# A minibinder interface on an Rrf2 family transcriptional regulator

This site on an Rrf2 family transcriptional regulator from Alphaproteobacteria poses a mixed chemical problem. A glycine-rich loop offers mostly backbone, nearby strands present small hydrophobic side chains bordered by charges, and the C-terminal tail combines acidic and nonpolar residues. An 83-residue helical minibinder spans these surfaces. All binding outcomes here are computed from predicted structures, and neither structures nor outcomes are measured.

Target sequence: MLRRSEKLLLAIEAVLDVALHGGGTPVSSRAVAERQNTARRYLEPAFQGLVKAGILAGVRGSDGGYVLARERRRITLADIAGAVGAGRLDEGIEPASSPLGQKVVTPLAAELADGWENLLRGVTLEDLYQRARATQKPAAKARGGDDSQPPGNADFVI

Starting binder sequence: SRELRRLLREFLRALERGDREEAARLVRQIRELLEREGLAFFGLPMEFAIDVFERYFANPDEAERQDVRSALFIMKEKYRELQ

The two are predicted to dock like this:
């Protein structure tokens, strides 16, 4: 079983992988798992959550896999965190029963959880996509570099 | 529904033959059908796909190729589901 932080980081990398390696065509969970050096059993719950949240869409068939179902600039790390059950730092913490716990510590934990969520909301998949592109070899970068061009008629016969 | 399946088939065929004006008309009809029938459409891949194609038909330069490709696979998958 993965910890919350591990679930979040695994999901972020999985979504980024789909964006970088698919170019809009489906990316299989097997391919993602191989690139991440991660067992597929850890990725499958994340993909299920990401599909349910509308971040990814599944495509069946031998050429199937996952595609983004939302624009990169509209996917925040908070969205990804929520999709995999890693959104709130104070989730699942038992309520304090003491006066100091109730009056001081519980409100502080909520403030810290709000701050963490706000930080995640401030980072988009587009931000990470651009960071990843900056680290890639020129050949791989060139494959993804013409996404600003509109598709032609041939793109619709796949 | 049978009507959605028909609209998706015609939409995909219009795209394949390059009939942008007809494809634009059909994607609007798909949106109207989903909205009229009260189908759960918001926040789902079909809303994204329709939004992307509407933007693409209005001005192809404002739609990223990756998004249009994703939208196409989403529309094809929905059509397959209705078979």
């Amino acid at each position: 079983m993965l910890r919350r932080s591990e679930k979040l980081l695994l999901a972020i990398e999985a979504v980024l992988d789909v964006a970088l390696h698919g170019g809009g065509t489906p990316v299989s969970s097997r391919a993602v798992a191989e690139r991440q050096n991660t067992a597929r059993r850890y990725l499958e719950p994340a993909f299920q959550g990401l599909v349910k949240a509308g971040i990814l869409a599944g495509v069946r068939g031998s050429d199937g896999g996952y595609v983004l179902a939302r624009e990169r600039r509209r996917i925040t790390l908070a969205d990804i965190a929520g999709a995999v059950g890693a959104g709130r730092l104070d989730e699942g913490i038992e309520p304090a029963s003491s006066p100091l716990g109730q009056k001081v510590v519980t409100p502080l934990a909520a403030e810290l959880a709000d701050g963490w969520e706000n930080l995640l909301r401030g980072v988009t998949l587009e931000d990470l996509y651009q960071r990843a592109r900056a680290t890639q070899k020129p050949a791989a970068k060139a494959r993804g570099g013409d996404d600003s061009q509109p598709p032609g008629n041939a793109d619709f016969v796949i | 529904s049978r009507e959605l399946r028909r609209l998706l088939r015609e939409f995909l065929r219009a795209l394949e033959r390059g009939d942008r004006e007809e494809a634009a008309r059909l994607v609007r009809q798909i949106r109207e059908l989903l909205e009229r029938e009260g189908l759960a459409f918001f926040g789902l891949p079909m809303e994204f796909a329709i939004d992307v194609f509407e933007r693409y038909f209005a001005n192809p330069d404002e739609a990223e190729r990756q998004d249009v490709r994703s939208a196409l696979f989403i529309m094809k998958e929905k059509y397959r589901e209705l078979q």

Binder helices 3 and 4 supply most of the starting interface. Each variant is made from, and compared with, the reference, meaning the best design so far. Target residues are labelled as such, and all other residues belong to the binder.

## Helix 4 and the glycine-rich loop

The first variant combines R69Q and F73L. R69 hydrogen-bonds to the backbone of target G23 and forms a salt bridge with target D155, while F73 lies against target T25, P26, V59 and I158. The predicted grip on the target neither tightens nor loosens, and the starting design remains the reference.

Q69 gives up the salt bridge but bonds to the backbone of target G24, and L73 meets target T25, P26 and V67. A hydrogen-bond donor and a smaller hydrophobic side chain apparently suffice here.

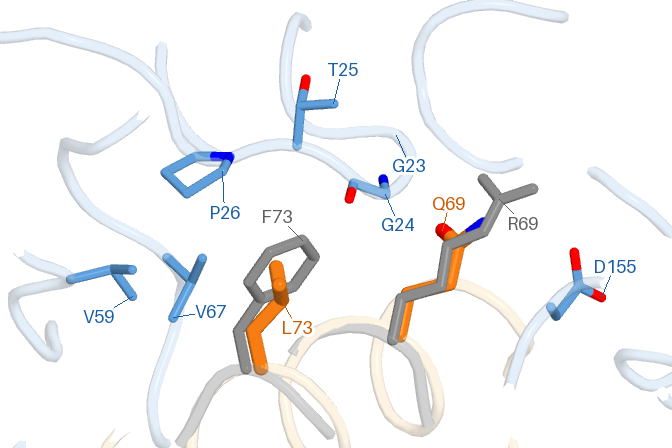
R69Q and F73L, with old side chains in gray, new ones in orange and target residues, including G24, P26 and D155, in blue. Dashes in these pictures mark polar contacts in a single prediction; some don't hold up in repeat predictions, and the text doesn't count them.

F48L shrinks a side chain resting on target A69, R70 and E71, and R65Y replaces one that touches target D147 and P151 and pairs with target D155. Predicted affinity is sharply down. The variant has no reliable placement, so its contacts are unknown. Lost aromatic packing, a lost salt bridge or both may be responsible.

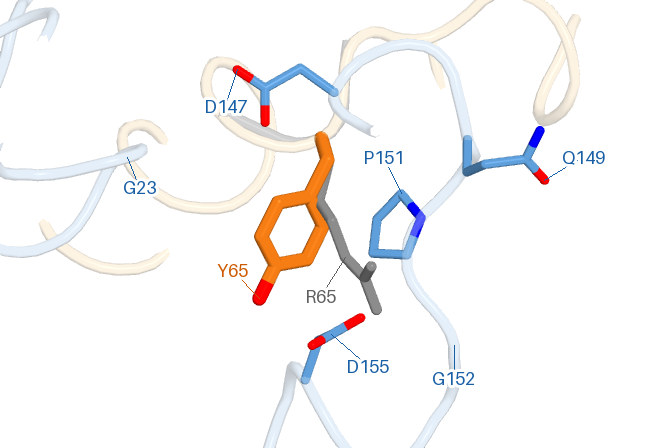
R65Y, overlaid on the reference pose, near target D147, P151 and D155.

E16I comes with Q66N. E16 touches target V157, while Q66 lies along target G23 and G24 and hydrogen-bonds to target R72 and the backbone of target A19. The binder's modelled hold is much weaker. I16 now touches target I158, and N66 keeps only target G23. Asparagine is one methylene shorter than glutamine and probably cannot reach the same partners, although E16I may also contribute.

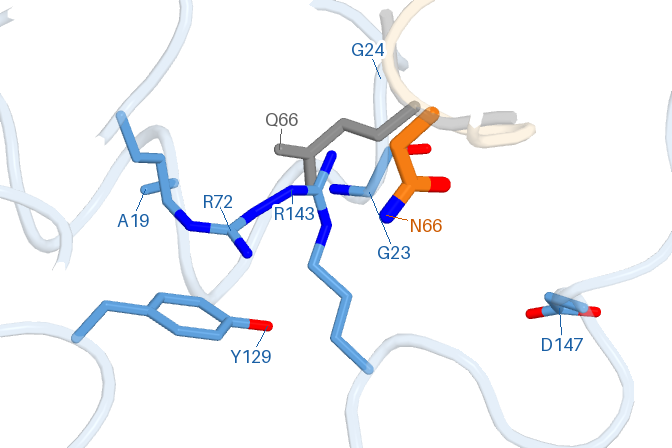
Q66N among target A19, G23, G24 and R72.

E16I is next paired with S70R. E16 starts against target V157, and S70 sits on target V67 with its backbone bonded to that of target G24. The computed grip loosens greatly, and no dependable pose emerges. The two backbones approach closely at position 70, which may leave too little room for arginine.

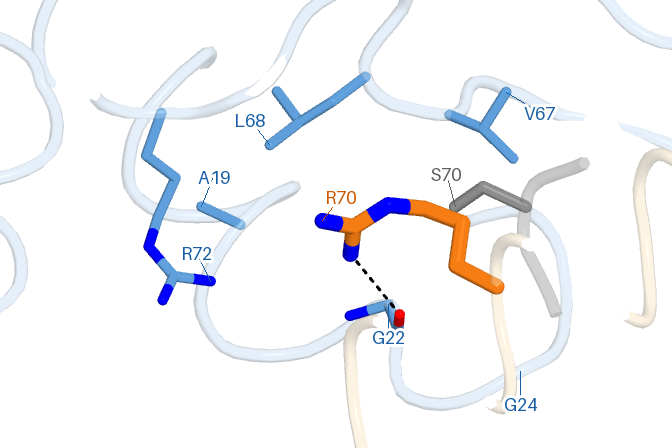
S70R beside target G24, V67 and L68.

Q66L replaces the amide that bonds to target A19 and R72, and K76F replaces a lysine that only grazes target I158. Expected affinity falls steeply, and the binding geometry is uncertain. A leucine side chain cannot form hydrogen bonds, a plausible cost at position 66, but the effect of K76F cannot be separated.

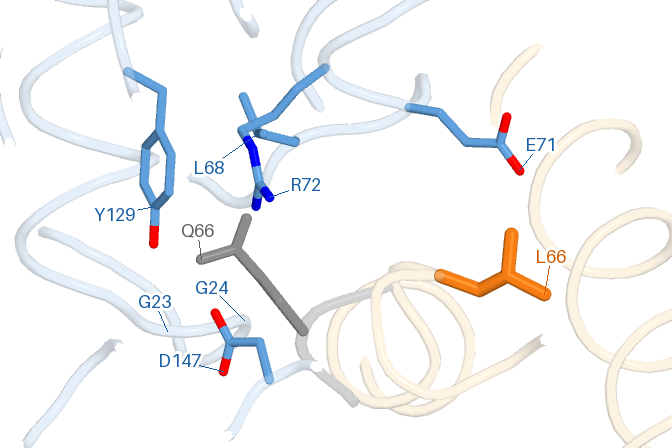
Q66L, overlaid on the reference pose, near target G23, G24 and R72.

V27I alters a helix 2 residue with no consistent target contact, and S70N alters the serine beside target G24 and V67. The predicted hold is stronger, and both mutations enter the reference.

I27 also makes no lasting contact. N70 stays on target V67 without the backbone bond, F73 gains target G24 and V67, and E77 loses its packing against target R60. Asparagine may reseat helix 4, or isoleucine may improve packing within the binder.

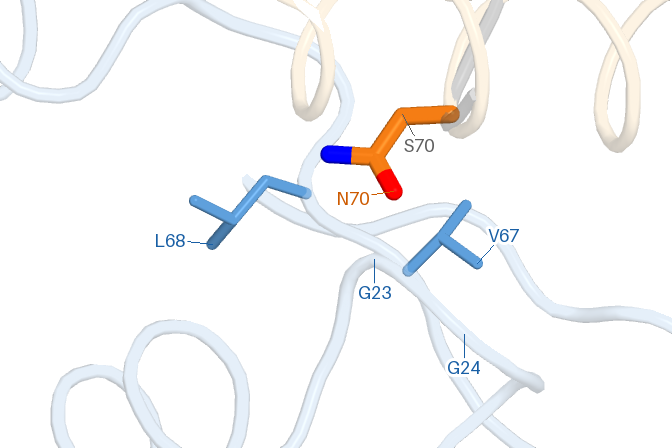
S70N with target G23, G24, V67 and L68.

## Helix 3, the rim and the target's tail

L39E and L44K exchange two leucines for charged residues. L39 lies in a loop without a regular target partner, and L44, in helix 3, touches target G54. The modelled grip tightens, and this variant becomes the reference, retaining V27I and S70N.

Neither new residue engages the target consistently, and P60 and R65 lose some contacts with the target's tail. The contacts do not explain the gain, though charged side chains may suit these positions if they face solvent.

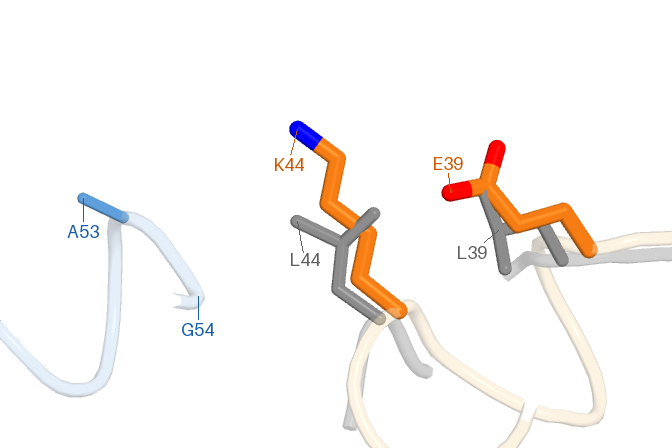
L39E and L44K, shown with target A53 and G54.

P45V changes a proline lying on target A57 and A69, and R65F removes the arginine paired with target D155. Computed affinity drops sharply.

V45 keeps only target A69, and F65 lies along target Q149, P150 and P151. L12, E16 and K76 gain contacts at the tip of the target's tail, but Y56 loses target P151 and F156. The new ring may rearrange the tail at the expense of Y56, and reduced packing at position 45 could add to the cost.

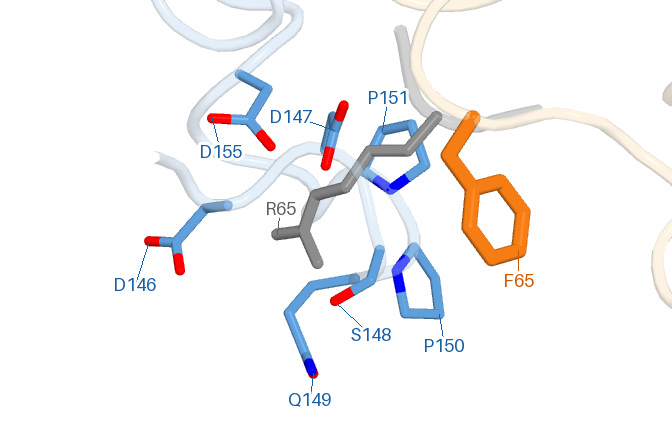
R65F beside target Q149, P150, P151 and D155.

A63D accompanies R69Y. The loop residue A63 brushes target P151, while R69 in this reference bonds to the backbones of target G23, G24 and D155. The expected hold is weaker.

D63 has no steady partner, Y69 merely rests on target G23, and the salt bridge from R65 to target D155 disappears. Tyrosine seems a poor fit for the backbone bonds, and the added aspartate may repel the acidic tail.

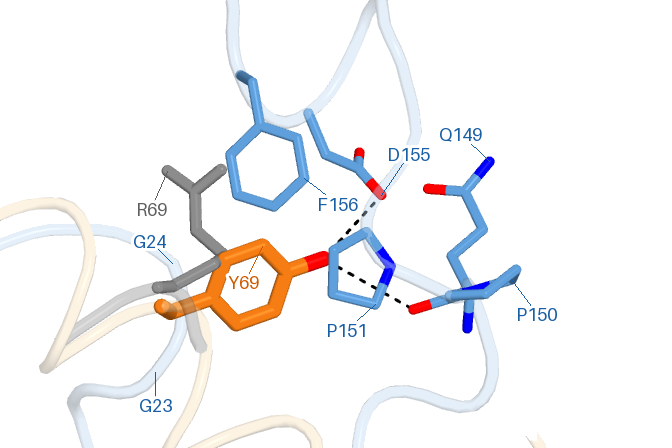
R69Y with target G23, G24 and D155.

R55K changes the helix 3 arginine that pairs with target E71, and K76Y changes a lysine now resting on target I158. The predicted grip loosens.

K55 preserves the salt bridge, but Y76 finds no lasting contact. The binder shifts, separating F53 from target F156 and Y56 from target P151. Disturbed tail packing is a likelier cause than charge, though either mutation could trigger it.

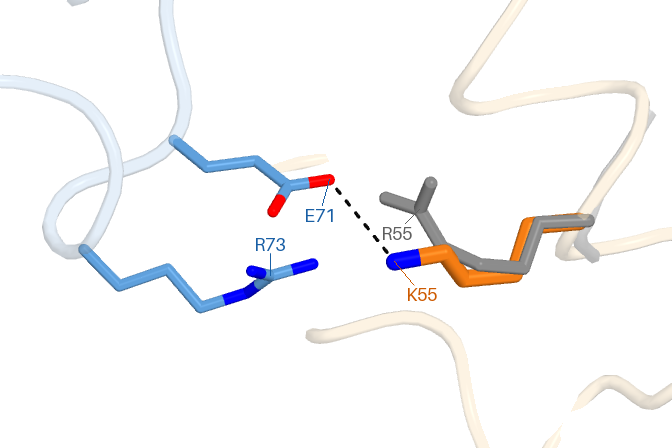
R55K near target E71 and R73.

## The strand surface and its neighbouring loops

N70S restores the starting serine over target V67. With it, E77N replaces a glutamate that touches target V59 and engages target R60 through both a salt bridge and a backbone hydrogen bond. Modelled affinity is down.

S70 regains its backbone bond to target G24. N77 bonds to the backbones of target G58 and R60 but, being neutral, forms no salt bridge. The decline could reflect that missing charge, the reversal at position 70 or both.

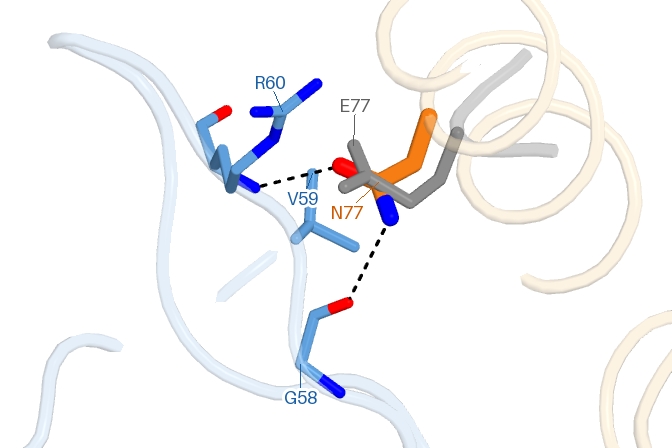
E77N alongside target G58, V59 and R60.

R69Q and F73L are now applied to the current reference, where R69 bonds to target G23, G24 and D155, and F73 covers target T25, P26, V67 and I158. The computed hold is essentially unchanged, so the reference stays.

Q69 again bonds to the backbone of target G24. L73 keeps the loop and strand contacts, while both it and L72 lose target I158. Those contacts with the last tail residue appear dispensable in this setting.

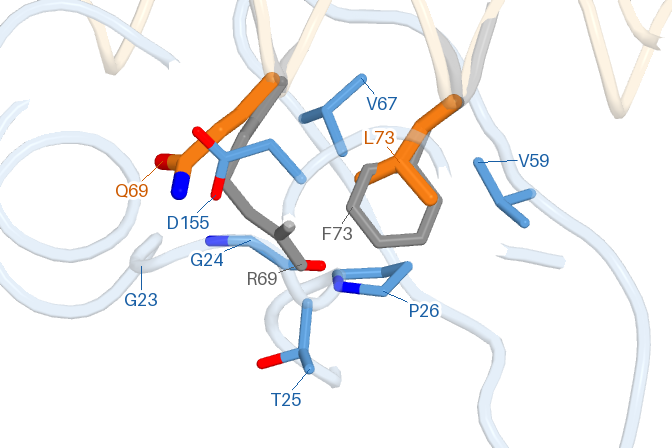
R69Q and F73L among target G24, T25, P26, V67 and D155.

D67S removes a negative charge close to target E71, and N70R lengthens the side chain on target V67. The expected grip loosens greatly, with no trustworthy pose. Any relief of charge repulsion is evidently outweighed. Arginine at position 70 has now fared badly alongside two different mutations, which supports crowding as the cause.

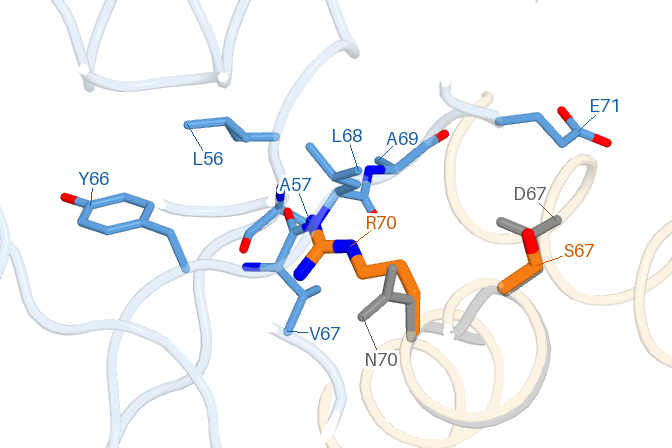
D67S and N70R, overlaid on the reference pose, near target V67, L68, A69 and E71.

F48Q and F53Y make two helix 3 residues more polar. F48 lies across target A69, R70 and E71, and F53 meets target F156. Predicted affinity is far lower, and the binder cannot be placed reliably. Both substitutions tried at position 48 remove the ring and accompany large losses, suggesting that its broad face matters, although the hydroxyl of Y53 may also interfere.

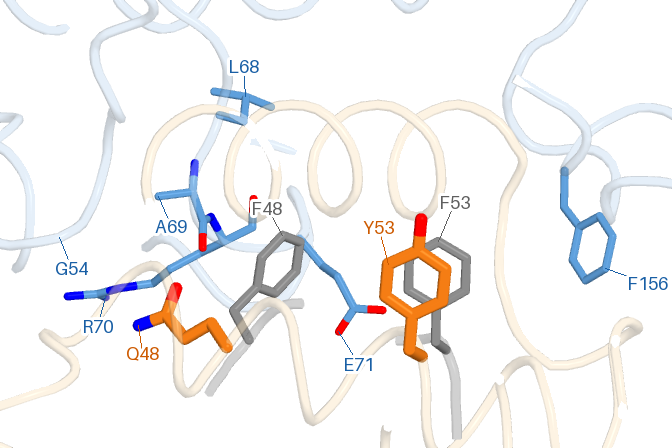
F48Q and F53Y with target A69, R70, E71 and F156.

R69Y is combined with F73I, replacing the arginine bonded to target G23, G24 and D155 and the ring on target T25, P26, V67 and I158. The modelled hold is weaker.

Y69 touches only target G23, the pose shifts and Y56 loses target P151. I73 keeps the same partners as the tolerated leucine, so the missing hydrogen bonds at position 69 are the likelier explanation.

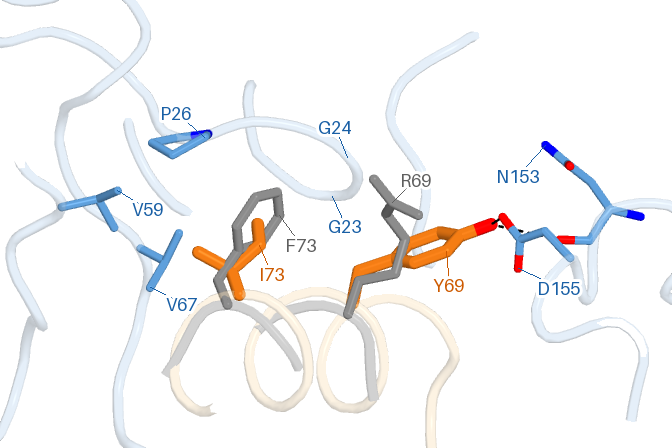
R69Y and F73I near target G23, G24, P26 and V67.

Q66Y replaces the glutamine bonded to target A19 and R72, and N70V replaces the asparagine on target V67. The computed grip loosens drastically, leaving no well-defined pose. Tyrosine probably cannot reproduce the bonding geometry of glutamine, and β-branched valine may fit poorly in this closely apposed helix.

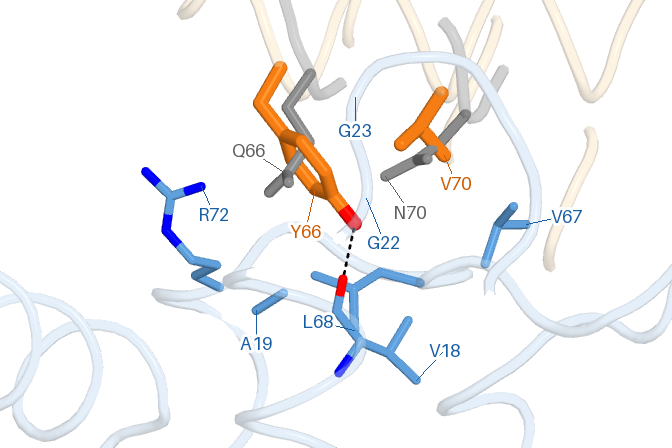
Q66Y and N70V among target A19, G23, V67 and R72.

## The whole interface

The best design carries V27I, L39E, L44K and S70N. It is predicted to bind far better than the starting design, and its interface is modelled with confidence.

Final binder sequence: SRELRRLLREFLRALERGDREEAARLIRQIRELLEREGEAFFGKPMEFAIDVFERYFANPDEAERQDVRNALFIMKEKYRELQ

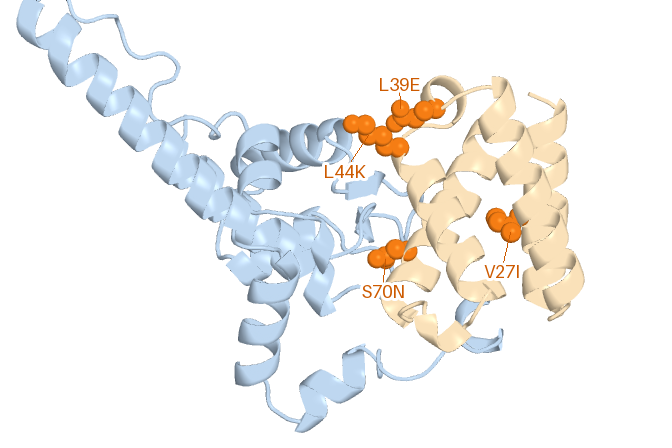
The final complex, with the target in pale blue, the binder in pale orange and side chains that differ from the start as orange spheres.

Because the mutations come in pairs, preferences at single positions remain inferences. Along helix 4, the predictions favor polar side chains with suitable reach: Q66 for target A19 and R72, R65 for target D155, and arginine or glutamine at position 69 for the backbone of the glycine-rich loop. They also favor a compact polar residue at position 70, preferably asparagine, and E77 opposite target R60.

Around these, the predictions favor hydrophobic cover. P45 and I74 lie over target A57 and A69, F48 spans target A69 to E71, and phenylalanine or leucine at position 73 meets target P26 and V67. L15, F53, Y56, V68 and L72 surround target F156, while positions 39 and 44 accept charged residues.

The predictions disfavor aromatic rings at positions 65 and 69, arginine at position 70, replacement of F48 or Q66, and changes that pull helix 3 away from target P151 and F156.